# Tuning a minibinder against a DUF3090 family protein

The target was a DUF3090 family protein from a Chloroflexota bacterium, possibly just one of its domains, and the binder was a 72-residue miniprotein.

Target sequence: MPSGAEHDLGSVDGFEVEAIGERGQRRFRLRLTANGETASLWIEKEQVQALSNAIEQVLVQHRKEAEQRRPPVGELSDFPRHPTHDFRVSRLALAYDDGAEALAIYATDAGADDQDRATLRGSFSRVLARRFTRQAQETVSAGRPLCPLCKEPLEPGGHLCPPANGHSDDALAWLGPPDL

Starting binder: SLRVAAALRARRLGRREIVVVSVVAVRDDGSGLYLVRIQVYRVRNRRELREVLQLIRADARRFAREYRRRRR

Structure prediction before any mutation:
Amino acid sequence: MPSGAEHDLGSVDGFEVEAIGERGQRRFRLRLTANGETASLWIEKEQVQALSNAIEQVLVQHRKEAEQRRPPVGELSDFPRHPTHDFRVSRLALAYDDGAEALAIYATDAGADDQDRATLRGSFSRVLARRFTRQAQETVSAGRPLCPLCKEPLEPGGHLCPPANGHSDDALAWLGPPDL
Amino acid sequence: SLRVAAALRARRLGRREIVVVSVVAVRDDGSGLYLVRIQVYRVRNRRELREVLQLIRADARRFAREYRRRRR
Repeated sequence: MPSGAEHDLGSVDGFEVEAIGERGQRRFRLRLTANGETASLWIEKEQVQALSNAIEQVLVQHRKEAEQRRPPVGELSDFPRHPTHDFRVSRLALAYDDGAEALAIYATDAGADDQDRATLRGSFSRVLARRFTRQAQETVSAGRPLCPLCKEPLEPGGHLCPPANGHSDDALAWLGPPDL
Repeated sequence: SLRVAAALRARRLGRREIVVVSVVAVRDDGSGLYLVRIQVYRVRNRRELREVLQLIRADARRFAREYRRRRR
């Protein structure tokens, strides 16, 4: 588990991803809302994909019998121009506690002096987690940016790139049953 | 049983930077615990990329050892 976080939002009631800007130059952020606090966490596209895949793995491997079909995605909620927390993320961590039936996300500010301690933590329900994975898939696939290494257009669903273990989708798929 | 995996993905960002994202996952089948760490690095050239790849490998081993220690 990550050591504690500087700010703990507790249980969030909003957990969303948004792409901002034009195709090929889009920036991504996570948007968290809890009891009047708001967080805007700037992340790379690859972090969105990795987080979404990790959440899906948790949801599949810890499925509850009463769970229903995926909820509809819906529109993004209202979000303030000046959130309570606003930083670029160097590290994300996801944890699942079956006893609490909740997921927790930890984010470290890229500008923080202590990179081993999370700057912010929030927990979220399985319902919000399922909505997020749908939203992330739709948000990431909306554009076709060029691959910076080989200059090929990136296809929805991924792109094979030589420095990554041969497959961009396969690199994210290694979040399935990790086997050593 | 405890399972540990690590992998990475890299993407060029503009003309001068490469973004490397590493993911380390730990799953404990017995407790149902699932932990994932996602780390981003920005590198500007081939030498820095090699250094970061070595750091990622070392970090994955350290994360796995730290988790095993806490289980004891």

The site comprised a target strand running from S90 to D97 and a neighbouring helical surface, including E46, Q47, A50, A54 and Q57. The binder's third strand lay alongside the target strand, with Y34, V36, I38 and V40 hydrogen-bonded backbone to backbone with the target's Y96, L94, L92 and S90. Their side chains leaned on the helix, while the binder's R11 and R42 formed salt bridges with the target's E44.

All structures and changes in binding described here were computed, not measured. Each mutant was compared with its parent, the best design up to that point. Swaps always name binder residues.

## Mutant 1: R16G and N45S

Together, R16G and N45S seemed to enhance predicted affinity. Both lay in loops, and neither position touched the target consistently before or after. The binder settled a little differently, but contacts did not explain the gain. Glycine and serine may simply have suited these turns. This mutant became the parent.

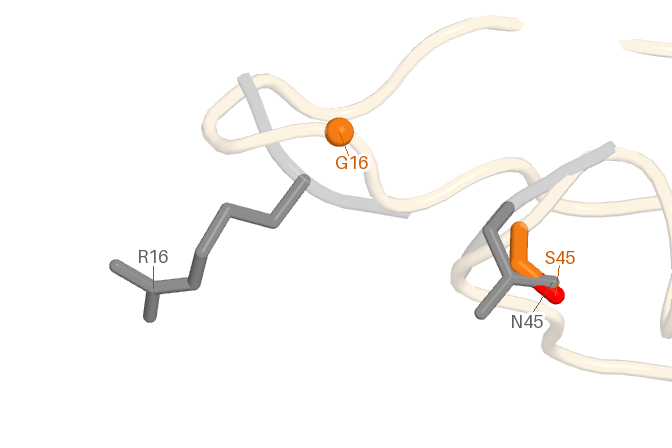
R16G and N45S, with old side chains in gray and new ones in orange; target residues, blue in the close-ups, are too distant to appear here. Each close-up shows one of several predicted models, with close polar atoms joined by dashes; the text follows the consensus of the predictions, so the two can differ.

## Mutant 2: V40P

The V40P variant was scored against the parent, and its predicted binding was judged worse. In the third strand, valine had touched the target's Q47 and S90 and paired with the S90 backbone. Proline, which has no backbone NH to donate, kept only the Q47 contact. The binder's Q39 also lost its hydrogen bond to the target's S90, so the end of the strand pairing probably loosened. The parent was retained.

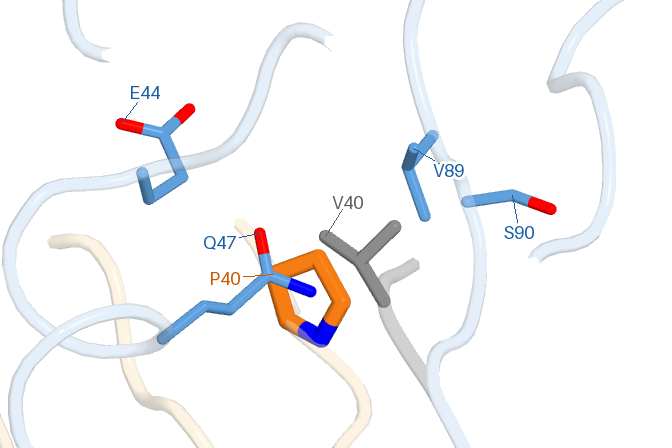
V40P beside the target's E44, Q47, V89 and S90.

## Mutant 3: R37Y

With R37Y engineered in, the binder was modelled as an essentially unchanged partner. This third-strand arginine had rested against the target's R91, a meeting of like charges. Tyrosine instead reached the target's P2 and A93 and hydrogen-bonded to the M1 backbone. However, the binder's Q39 lost its bond to the target's S90, and gains and losses may have cancelled. The swap was not kept.

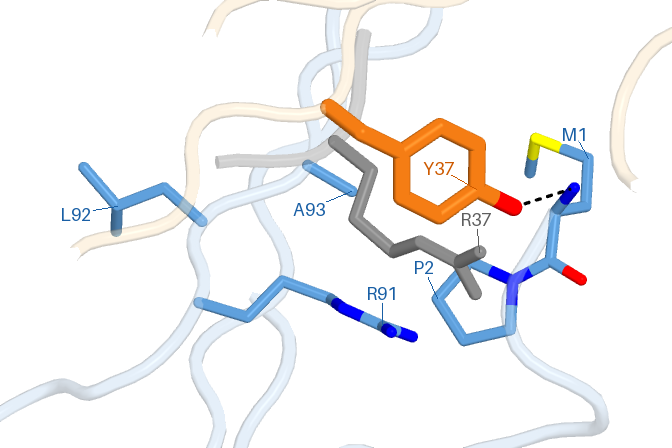
R37Y among the target's M1, P2, R91, L92 and A93.

## Mutant 4: L33F, Q39E and L49Q

Once L33F, Q39E and L49Q were in the sequence, predicted affinity was far lower. In the third strand, E39 formed a salt bridge with the target's R91 but gave up glutamine's hydrogen bond to the S90 backbone. F33 only grazed the target, much as leucine had, and position 49 in the binder's helix stayed clear of it.

These contacts hardly explained so large a drop. A polar residue at 49 may have disturbed the binder's own packing, though no swap was isolated. An appealing salt bridge did not guarantee a gain, and all three swaps were discarded.

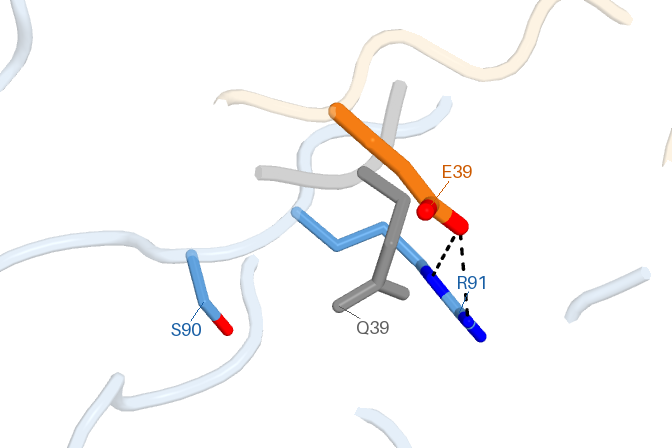
Q39E next to the target's S90 and R91.

## Mutant 5: Y34S and Q39K

The Y34S and Q39K pair compromised computed affinity. Tyrosine had covered the target's V58 and hydrogen-bonded to Q57. Serine preserved the backbone pairing with the target's Y96, but its side chain bonded to Q61 and H62 instead. K39 lost glutamine's hydrogen bonds to the target's S90 and R91, and the binder's I38 slipped off the target's Q47. These losses may have added up in this parent, which stayed in place.

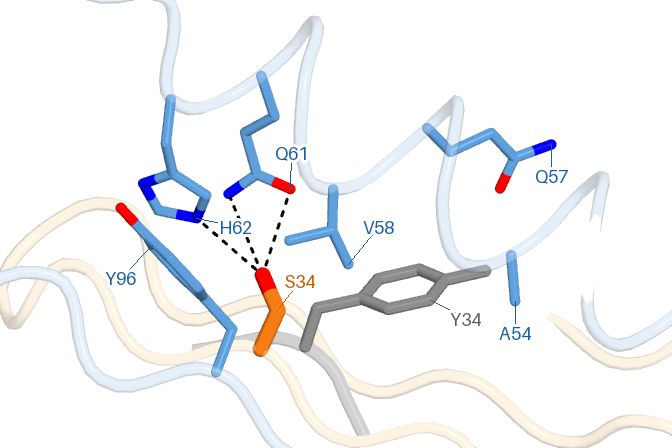
Y34S with the target's Q57, V58, Q61, H62 and Y96.

## Mutant 6: V19L

V19L appeared to enhance modelled affinity. Both side chains at this second-strand position lay against the target's E44. The binder shifted, with its V21 leaving the target's Q47 and its V40 side chain leaving S90. The longer leucine may have fitted the glutamate's aliphatic stem better, although no new contact accounted for the gain. V19L was carried forward.

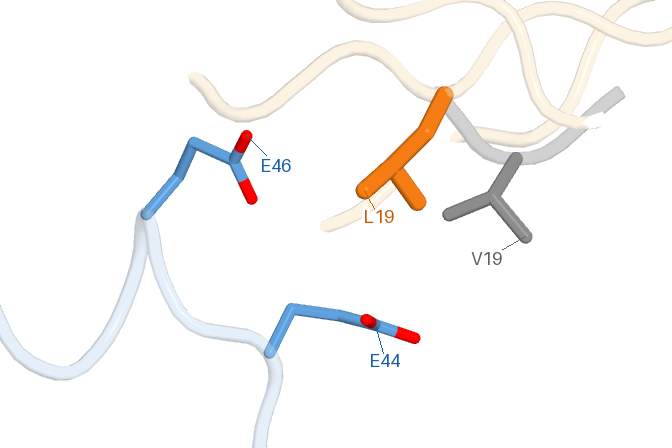
V19L near the target's E44 and E46.

## Mutant 7: A5T and V23T

When the A5T and V23T variant was set against the parent, its predicted binding was judged better. Position 5, in the first strand, lost a fleeting touch with the target's D179, while position 23, in the second, still only brushed A50. Elsewhere, the binder's R9 reached the target's Q49, and its V21 regained Q47. Threonine is at home in strands, so the benefit may have come through the seating of the sheet. Both swaps were kept.

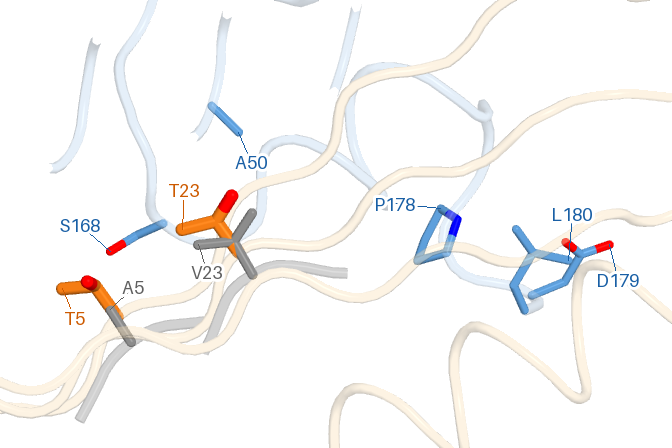
A5T and V23T with the target's A50, P178, D179 and L180.

## Mutant 8: I18L, V40P and L49Y

With I18L, V40P and L49Y built in, the binder was predicted to be a tighter partner. L18, in the second strand, stayed away from the target, while Y49 reached from the binder's helix to the target's P177. Proline again cost the backbone bonds to the target's S90, but this time its ring touched both Q47 and S90. The binder's I38 also returned to the target's Q47.

V40P had been unfavourable alone in an earlier parent, so its companions or the changed background may have offset its cost. None of the three could take sole credit, and all entered the parent.

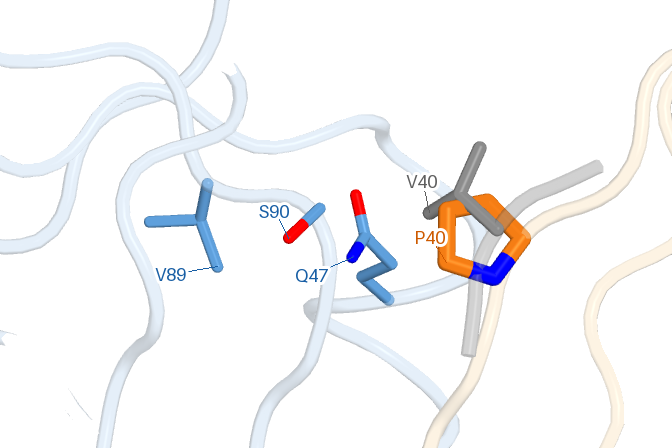
V40P with the target's Q47, V89 and S90.

## Mutant 9: A10E and F63L

After A10E and F63L were introduced, expected affinity was higher. Position 10, in the first strand, had no lasting target contact, and position 63, in the helix, only skimmed the target's M1 in either form. The effect was probably indirect: as the binder shifted, its L8 met the target's W174 and its G32 formed a backbone hydrogen bond with D98, extending the strand pairing. This mutant became the parent.

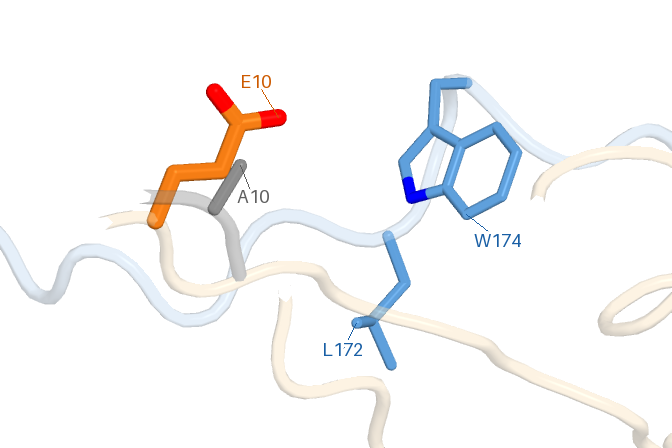
A10E near the target's L172 and W174.

## Mutant 10: Y34S and Q39K

In this parent, Y34S and Q39K spared predicted affinity. Serine again gave up the target's Q57 and V58, bonded to H62 and held the backbone pairing with Y96. Lysine replaced a hydrogen bond to the target's R91 with a like-charge encounter. The binder's Q39 had already lost its bond to the target's S90, so there was perhaps less to lose than in mutant 5. Neither swap was adopted.

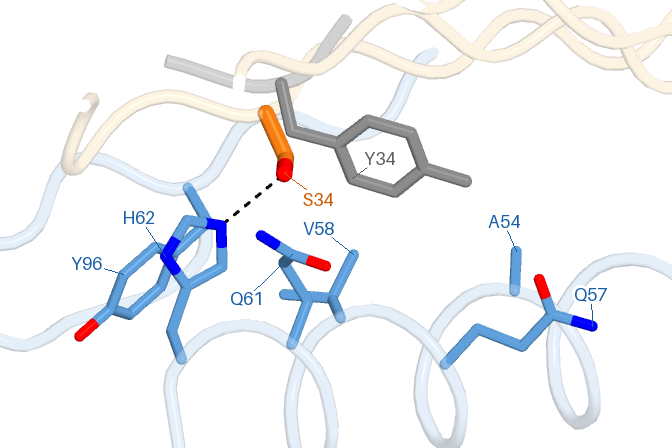
Y34S facing the target's Q57, V58, H62 and Y96.

## Mutant 11: R27F and E66D

R27F with E66D seemed to diminish computed affinity. In the second strand, phenylalanine rested on the target's Q61 but could not hydrogen-bond to it as arginine had. In the binder's helix, the shorter aspartate no longer reached the target's P2. The binder's G32 also traded its backbone bond with the target's D98 for a bond to H62. That shortened pairing may have mattered, but the swaps' effects could not be separated. The parent stood.

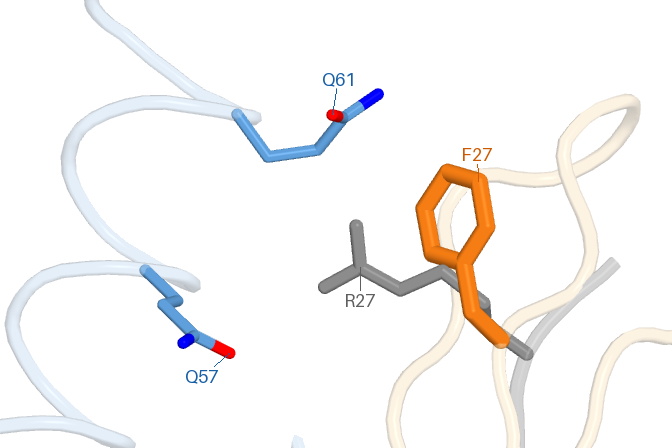
R27F beside the target's Q57 and Q61.

## Mutant 12: A7R and Y34S

The A7R and Y34S variant was compared with the parent, and its modelled binding was judged about equivalent. The first-strand alanine had sat against the target's L172, whereas arginine merely brushed Q57. S34 again exchanged the target's Q57 and V58 for H62 while staying paired with Y96. This suggested that the backbone at 34 mattered more than the aromatic ring. The swaps were left out.

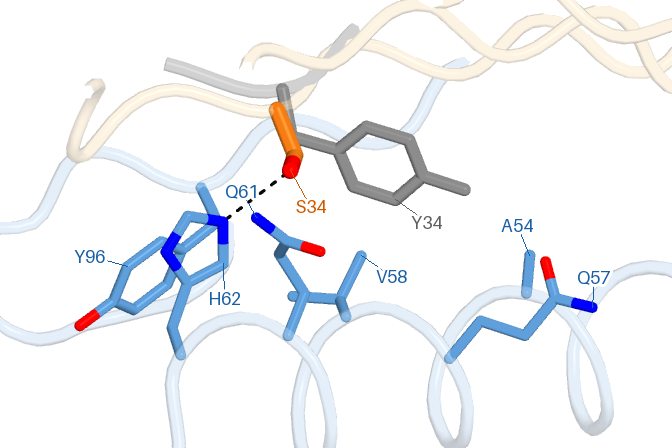
Y34S with the target's A54, Q57, V58, H62 and Y96.

## Mutant 13: E17R

Carrying E17R, the binder was predicted to hold the target about as tightly as before. Neither side chain at this second-strand position engaged the target consistently, which probably explained why reversing the charge mattered so little. The binder's L8 left the target's W174 at no evident cost. The parent was unchanged.

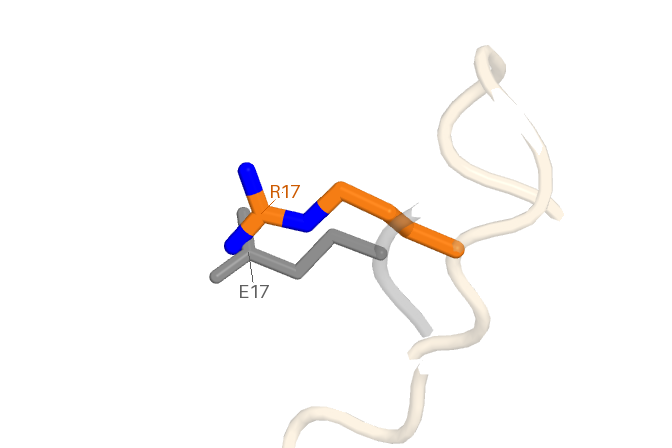
E17R, with no target residue near enough to draw.

## Mutant 14: A6D

With A6D in the sequence, computed affinity was about the same. The first-strand alanine had only flickered against the target's L172, W174 and L175, and aspartate made no lasting contact. The target's W174 exchanged the binder's L8 for its R12, E17 and L18, suggesting a loop that could settle in several comparable ways. A6D was not retained.

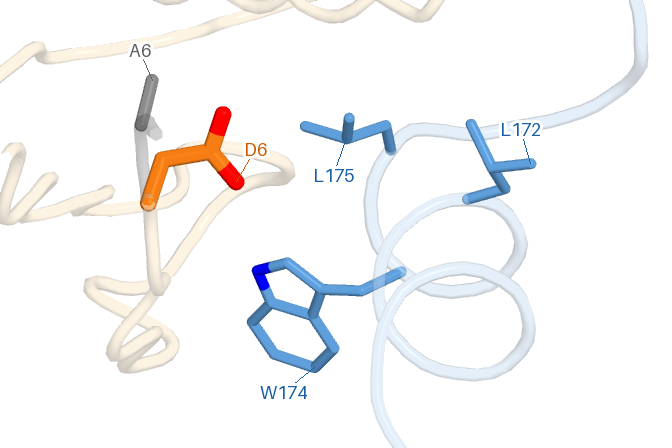
A6D near the target's L172, W174 and L175.

## Mutant 15: T5N and V36I

The T5N and V36I swaps compromised predicted affinity. T5 had by now come to rest on the target's L172, and the more polar asparagine lost that contact. In the third strand, I36 kept valine's contacts with the target's A54 and L94, including the backbone pairing. Further along, the binder's R27 and G32 lost their bonds to the target's Q61 and D98, respectively. Extra bulk at 36 or weaker packing at 5 could have been responsible. Both swaps were dropped.

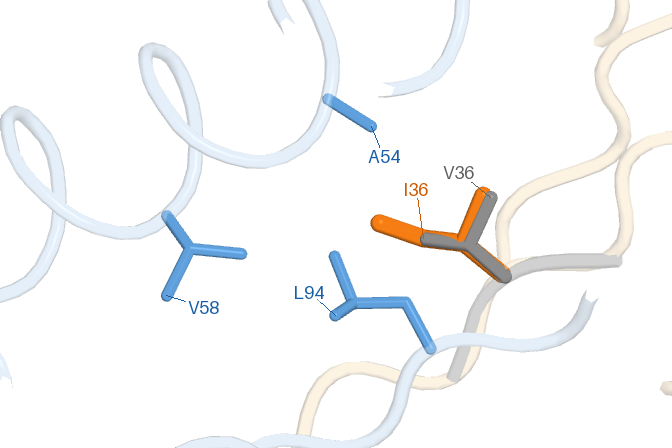
V36I against the target's A54, V58 and L94.

## Mutant 16: R9L and R27S

R9L and R27S seemed to leave modelled affinity intact. In the first strand, leucine covered the target's E46, Q49 and A50 just as arginine had, implying that a hydrocarbon stem was enough there. S27 lost the hydrogen bond to the target's Q61, so that bond alone was unlikely to explain the declines in mutants 11 and 15. The parent remained.

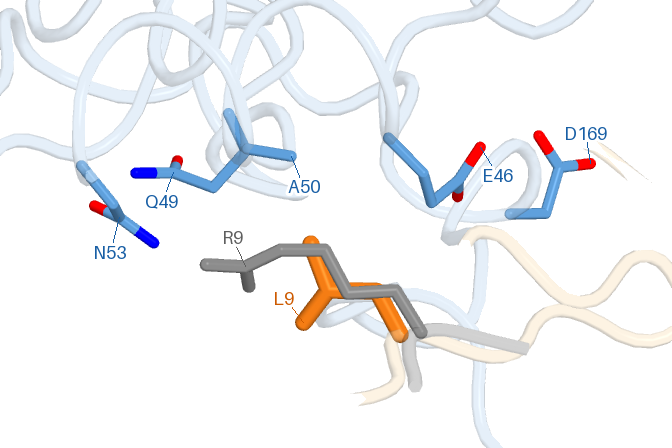
R9L over the target's E46, Q49 and A50.

## Mutant 17: R9L, R15P and E17R

The R9L, R15P and E17R variant was weighed against the parent, and its predicted binding was judged comparable. This time L9 touched only the target's E46. Position 15, in a loop, and position 17 stayed off the interface. The binder's L8 and R27 let go of the target's W174 and Q61, which again appeared dispensable. None of the swaps was kept.

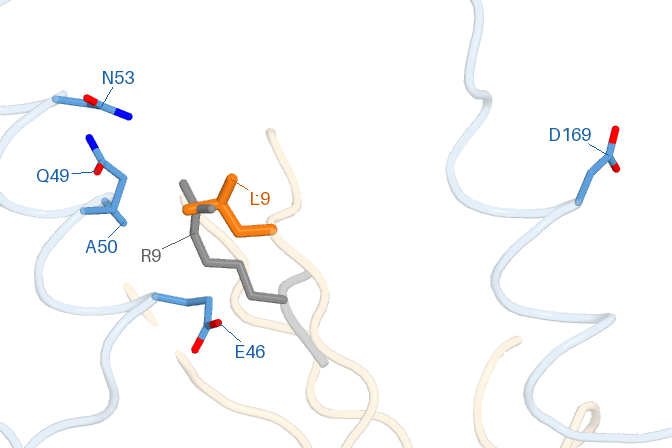
R9L alongside the target's E46, Q49, A50 and N53.

## What the predictions favor

The best design overall was mutant 9, carrying A5T, A10E, R16G, I18L, V19L, V23T, V40P, N45S, L49Y and F63L. Its predicted binding was far better than that of the starting design, and its interface was modelled with confidence.

Final binder: SLRVTAALRERRLGRGELLVVSTVAVRDDGSGLYLVRIQPYRVRSRREYREVLQLIRADARRLAREYRRRRR

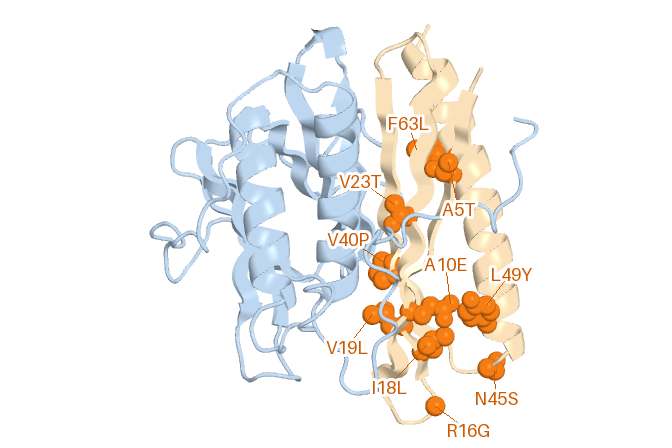
The final complex, with the target in pale blue, the binder in pale orange and side chains that differ from the start as orange spheres.

The predictions favored a binder that continued the target's sheet, with the backbones of its G32, Y34, V36 and I38 paired to the target's D98, Y96, L94 and L92. Both mutants that lost the D98 bond fared worse. Branched hydrophobic side chains carried the centre, with binder V36 on the target's A54 and L94, and binder I38 on Q47, A50 and L51. Around the target's E44 and E46, the models paired charge from the binder's R11 and R42, which were never varied, with packing from its V21 and L19. Leucine was preferred to valine at 19.

The rim was more permissive. Binder position 9 accepted arginine or leucine, 37 accepted arginine or tyrosine, and 27 and 34 could tolerate serine in the later parent. Glutamine remained the safest choice at 39, since neither charged replacement appeared in an improved mutant.

The predictions argued against proline at binder position 40 as a lone swap in the early design, and against the combinations L33F/Q39E/L49Q, R27F/E66D and T5N/V36I. Many of the retained swaps lay at or beyond the edge of the interface, suggesting that this target rewarded a well-seated sheet more than additional polar contacts.